# Antibody variants against an OmpR/PhoB-type domain

The target is an OmpR/PhoB-type domain-containing protein from Enterobacterales.

Target sequence: MKFSGVTVDLAARVIHRGEEEVHLTPIEFRLLAVLLNNAGKVLTQRQLLNQVWGPNAVEHSHYLRIYMGHLRQKLEQDPARPRHFITETGIGYRFML

Starting antibody Fv, numbered sequentially along each chain: VH: QVQLQESGPGLVKPSETLSLTCTVSGFIDIRHNLHWVRQAPGKGLEWLGVILVGKPATYNTPFTSRLTISVDTSKNQFSLKLSSVTAADTAVYYCARWGGKGNAHWGQGTLVTVSS VL: EIVLTQSPDFQSVTPKEKVTITCRASQSVEDLLHWYQQKPDQSPKLLIKHATELVSGIPSRFSGSGSGTDFTLTINSLEAEDAATYYCQQVYSSEPTFGQGTKLEIK

This is the structural model for those sequences.
Amino acid sequence: MKFSGVTVDLAARVIHRGEEEVHLTPIEFRLLAVLLNNAGKVLTQRQLLNQVWGPNAVEHSHYLRIYMGHLRQKLEQDPARPRHFITETGIGYRFML
Amino acid sequence: QVQLQESGPGLVKPSETLSLTCTVSGFIDIRHNLHWVRQAPGKGLEWLGVILVGKPATYNTPFTSRLTISVDTSKNQFSLKLSSVTAADTAVYYCARWGGKGNAHWGQGTLVTVSS
Amino acid sequence: EIVLTQSPDFQSVTPKEKVTITCRASQSVEDLLHWYQQKPDQSPKLLIKHATELVSGIPSRFSGSGSGTDFTLTINSLEAEDAATYYCQQVYSSEPTFGQGTKLEIK
């Protein structure tokens, strides 16, 4: 899968931005995979917390905000004005191609 | 410190196939972007294509019908075949490894002349 | 295809002077643009990656700036050894392309 200058091989767990490999932690990669597998769909904070941190995720919504920030910092051209990792205010997040 | 070295015939007849091999002194793995670039005498750099281990190669659009890039990890080699060559294919051919950690690595280049 | 157009094609320069070379992309490549130096009979050498990031071991007189479509390579105090041809390269698309090159010669 490719968006802008980023290439993701989910099976091999290899990400490049341009020609350079981007290292993701296991949590960062799991969050990325969930978003990419649901491209275009709004995922609620609860859905994302459950799928990335497990079934009892109600206690730590701030983790999701932090890890979305990590993905933006590593994969967006401008993390402050993301083009792909979109906040849907009051709801959750969406990945856009 | 990775080193790349091109090898193959320096002279190829028109209409035949140009065949080159790049030997990598280090490992070739799935994270490595393996490129071919050429430079006609007195001209600029022209990207030809890239391959990653286990993936189909990607070619520069004008070359899609004539160019084949392949990799052999057991020999730490990747190869270029360019069919139906003409004098316009005379160039220095470089292999390169981009991506992964560290700087870009280039071979020294090998001149291939297409002449009868 | 993303076309990169460099300017100037050729420049005769004096040591110690500041030199700028530009690269314009036909569409945005974000910051995924590299600068290479190539001396006669040598392989290209990566100077700047991602528009602004100086590669380890490259002298600090080299710098890069820009994003999107307009990029600049700057040599702040030219040295004789900097006489070479310089290329920009985009790695944004699946078909990375090079600019046509800028040749610097010493007066």

Every structure and every effect on binding described here comes from computation, not experiment.

## The heavy loops around target E19

The first candidate carries heavy G99S in CDR-H3, and the predicted call is worse than the starting baseline. The glycine makes a backbone-to-backbone hydrogen bond with E19, in a target loop. The serine variant cannot be placed reliably, so its contacts offer no explanation.

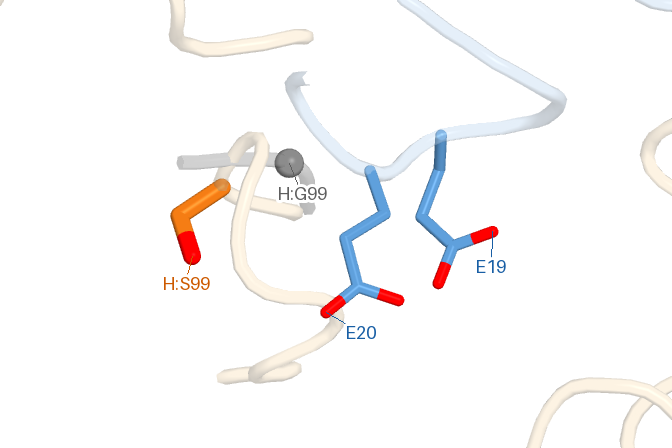
Heavy G99S, laid onto the baseline pose near target E19 and E20, with the old side chain gray, the new one orange and target residues blue. Only one of the repeated predictions is pictured each time, with dashes for its possible hydrogen bonds; the text counts only contacts that most of the models share.

With heavy N33Y in CDR-H1, predicted binding improves. The asparagine only grazes target H16 and E19, whereas the tyrosine packs against both, and light H50 gains a hydrogen bond to target E20. The ring probably fills space the shorter side chain leaves open. This candidate becomes the baseline.

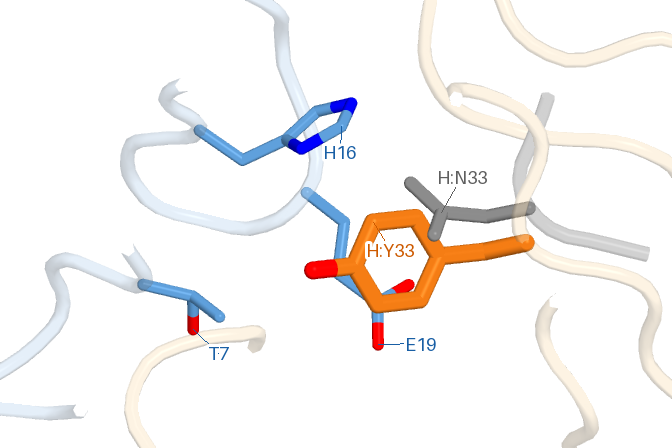
Heavy N33Y with target T7, H16 and E19.

Modelling suggests that heavy Y33F has little effect on recognition. Phenylalanine lies against target H16 and E19 just as tyrosine does, so the ring seems to matter more than its hydroxyl. The baseline keeps tyrosine.

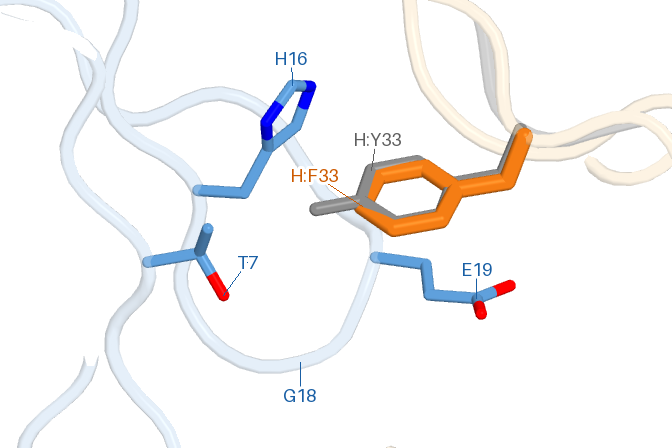
Heavy Y33F with target T7, H16, G18 and E19.

## The light loops and the target's charged surface

Compared with the baseline, light P96R in CDR-L3 gives tighter predicted binding. Proline scarcely reaches target E19, while arginine packs against it and forms a salt bridge. That pairing apparently outweighs the changes nearby: heavy G99 loses its backbone bond to target E19, light V91 comes off target G18, and light E53 now sits near the like-charged target E20. The arginine is carried forward.

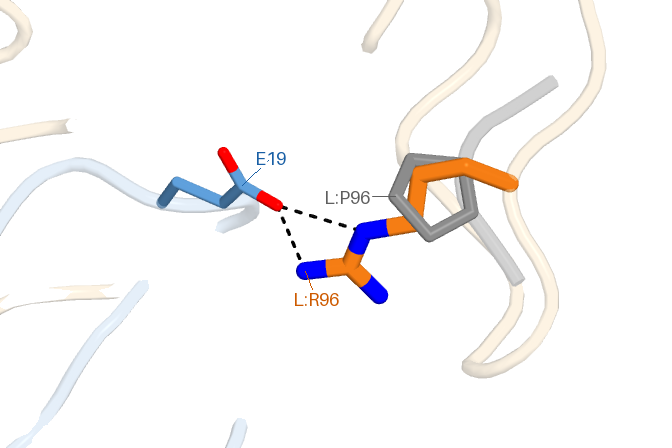
Light P96R with target E19.

Light D31G in CDR-L1 is predicted to make the antibody less sticky toward the target. The aspartate's salt bridge to R17, on a target strand, gives way to a backbone hydrogen bond to target Q77. Light E30 also loses its bridge to that arginine. Two backbone bonds go, heavy G100 to target E21 and light Y92 to target K2, although heavy G99 regains its bond to target E19. Leaving the arginine without either acidic partner is the likely cost, and the aspartate stays.

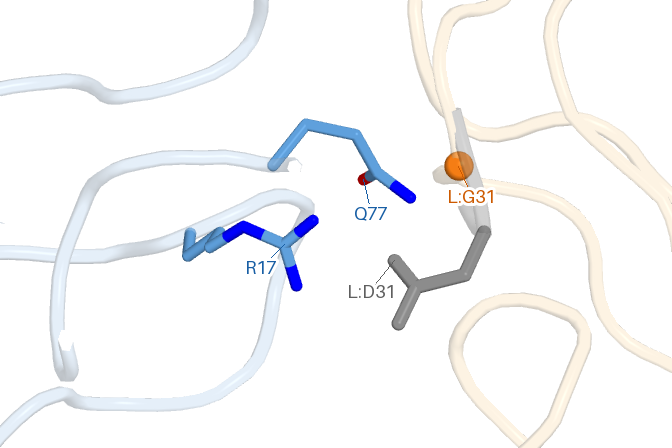
Light D31G with target R17 and Q77.

For light E53R in CDR-L2, the computed call is no real difference. A like-charge approach to target E20 becomes a salt bridge, which looks favorable on paper. Light K49 already pairs with that glutamate, so perhaps a second positive charge adds little. The baseline stands.

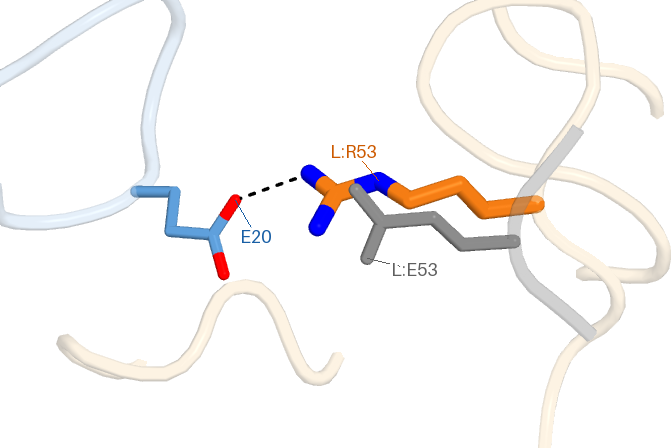
Light E53R with target E20.

With light R96K, predicted binding is essentially unchanged. Lysine keeps both the packing and the salt bridge at target E19. Light V91 gains contact with that glutamate, while heavy G100 loses its backbone bond to target E21. Either long, positive side chain seems to serve, and arginine is retained.

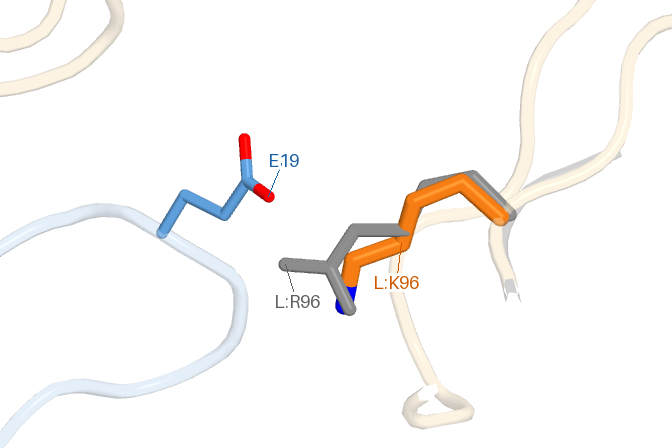
Light R96K with target E19.

The model suggests that light Y92F in CDR-L3 leaves recognition much as it is. Both rings rest on target S4 and G5, and the hydrogen bond to target K2 involves the backbone and survives removal of the hydroxyl. Tyrosine remains in the baseline.

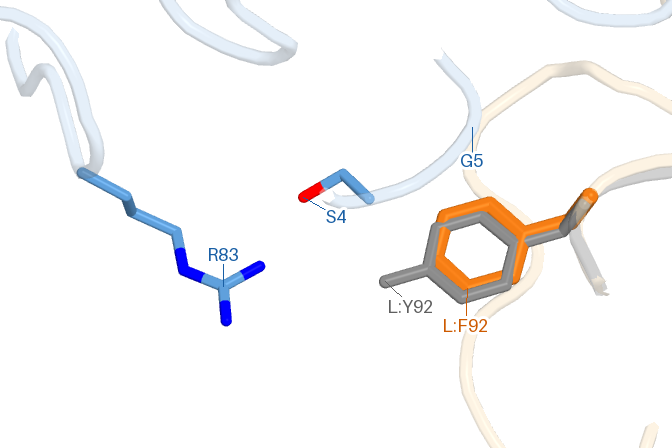
Light Y92F with target S4, G5 and R83.

Set against the baseline, light D31T produces far looser predicted binding. Threonine hydrogen-bonds to target R17 but cannot supply the aspartate's salt bridge. The surrounding contacts shift as they do with glycine, including loss of the light E30 bridge to that arginine. Both substitutions point to a need for negative charge, though the contacts do not explain why the penalty is so large here. The aspartate is kept.

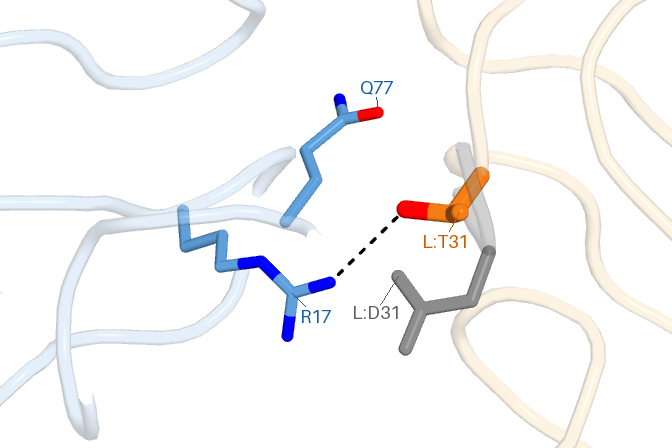
Light D31T with target R17 and Q77.

## CDR-H3 and the light chain at target E19 and E20

Heavy W98V in CDR-H3 is predicted to make the antibody stickier. Both side chains pack against target E19, but with valine in place light V91 does so too. Removing the bulky indole may let the two chains settle more closely around the glutamate. Valine joins the baseline.

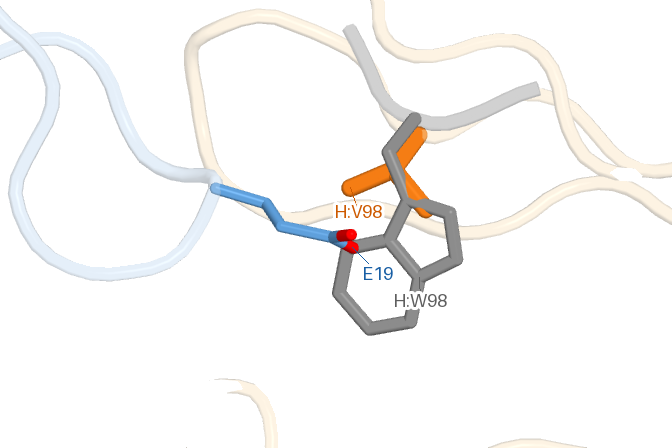
Heavy W98V with target E19.

Light E53R, now on the valine-containing baseline, draws a predicted call of no difference. Arginine again replaces a like-charge contact with a salt bridge to target E20, but this time light K49 loses its own bridge. It looks like an exchange of one partner for another, and the mutation is not kept.

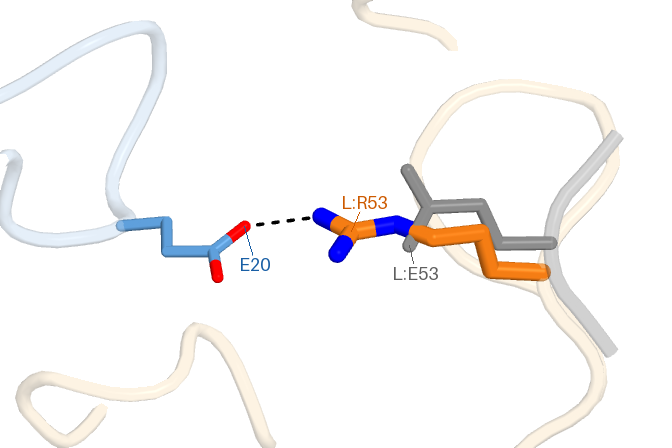
Light E53R with target E20.

With the framework mutation light K49T, predicted binding weakens. Lysine forms a salt bridge to target E20, whereas the short, neutral threonine makes no lasting contact with the target. Here nothing replaces the lost bridge, which plausibly accounts for the drop. The baseline keeps lysine.

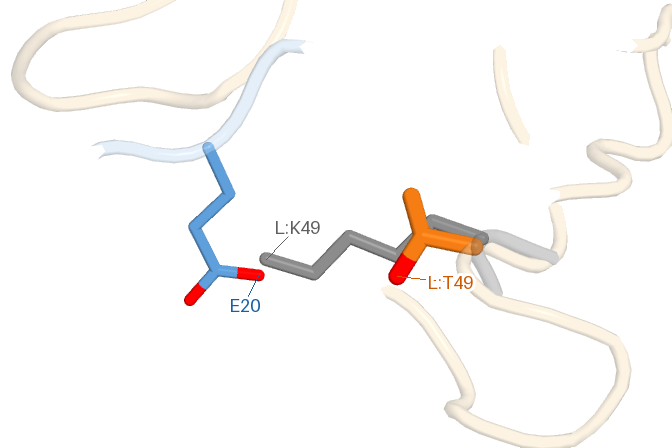
Light K49T with target E20.

Modelling suggests that heavy G102S in CDR-H3 hinders recognition. Serine packs against target E20, which glycine only brushes, but heavy R31 loses its backbone hydrogen bond to target H16. The added side chain may shift how the heavy loops sit, so that a local gain costs more elsewhere. Glycine stays.

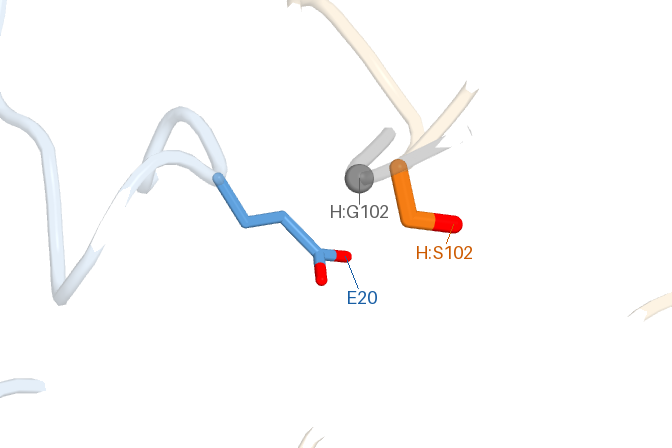
Heavy G102S with target E20.

Next door, heavy K101H gives predicted binding about equal to the baseline's. Neither lysine nor histidine makes more than glancing contact with target E20, so the lysine's charge seems to contribute little despite the nearby acid. The baseline is unchanged.

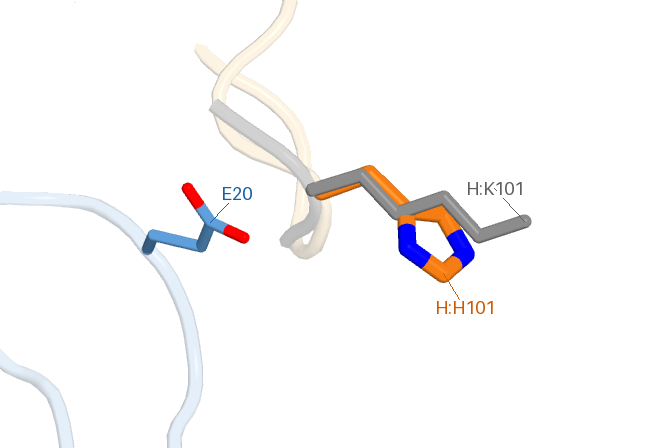
Heavy K101H with target E20.

## Contacts at target V14, E19 and R83

Heavy I30L in CDR-H1 leaves the modelled antibody about as sticky as before. Leucine packs against V14 on a target strand, where isoleucine in this baseline makes only marginal contact. The extra nonpolar contact is apparently too small to matter, and isoleucine is retained.

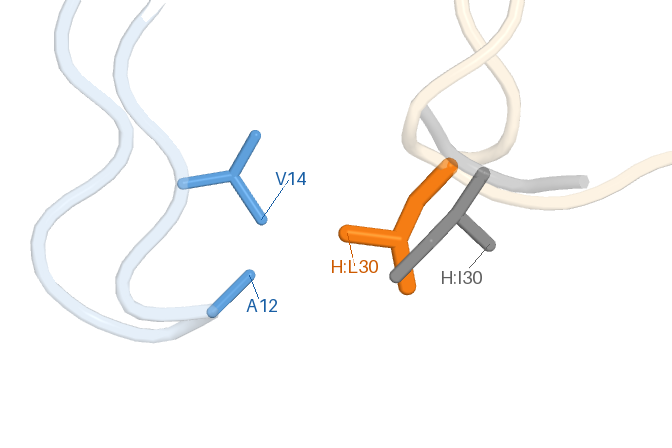
Heavy I30L with target A12 and V14.

For heavy V98L, the predicted call is worse. Leucine still packs against target E19, but the backbone bond from heavy G100 to target E21 disappears. Light R96K loses that bond without penalty, so its loss is an incomplete explanation. Since valine outranks both leucine and tryptophan, a compact side chain probably fits best, and valine stays.

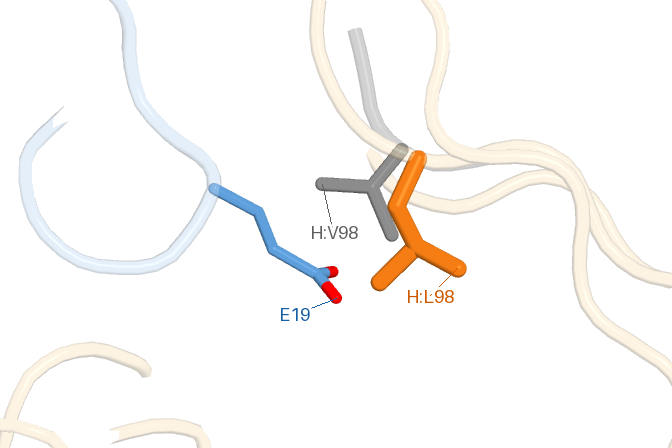
Heavy V98L with target E19.

With light E30D in CDR-L1, predicted binding is about unchanged. The shorter acid keeps the salt bridge to target R83 and the packing against target Q77, but gives up the bridge to target R17. Light Y92 also comes off target G5. Light D31 still pairs with target R17, which may be why the change is tolerated. The baseline keeps glutamate.

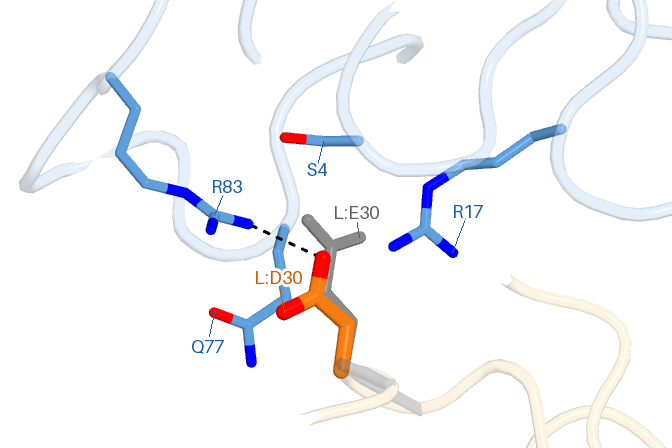
Light E30D with target S4, R17, Q77 and R83.

## The whole interface

The best design combines heavy N33Y, heavy W98V and light P96R. Its predicted binding is far better than the starting antibody's, and its interface is modelled with confidence.

Final sequence: VH: QVQLQESGPGLVKPSETLSLTCTVSGFIDIRHYLHWVRQAPGKGLEWLGVILVGKPATYNTPFTSRLTISVDTSKNQFSLKLSSVTAADTAVYYCARVGGKGNAHWGQGTLVTVSS VL: EIVLTQSPDFQSVTPKEKVTITCRASQSVEDLLHWYQQKPDQSPKLLIKHATELVSGIPSRFSGSGSGTDFTLTINSLEAEDAATYYCQQVYSSERTFGQGTKLEIK

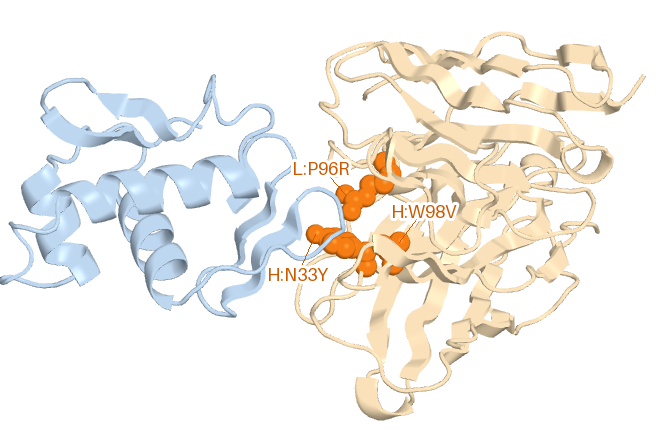
The final complex, with the target pale blue, the antibody pale orange and the side chains that differ from the start as orange spheres.

The predictions favor a binder that surrounds target E19 from both chains. That means an aromatic ring at heavy 33, a compact valine at heavy 98, and arginine or lysine at light 96 to pair with the charge. In the final model, a hydrogen bond from heavy H35 and packing from light V91 complete the site.

On either side, they favor matched charges: aspartate at light 31 for target R17, and lysine at light 49 for target E20. Either acid serves at light 30 opposite target R83, as does tyrosine or phenylalanine at light 92 over target S4 and G5. Heavy R31 and K55 form salt bridges to target E21 and D9, respectively, though no candidate tests their importance.

The predictions argue against neutral replacements at light 31 or 49, larger side chains at heavy 98, and serine in place of the glycines at heavy 99 and 102. Once target E20 has a positive partner, offering it another from light 53 brings no predicted gain.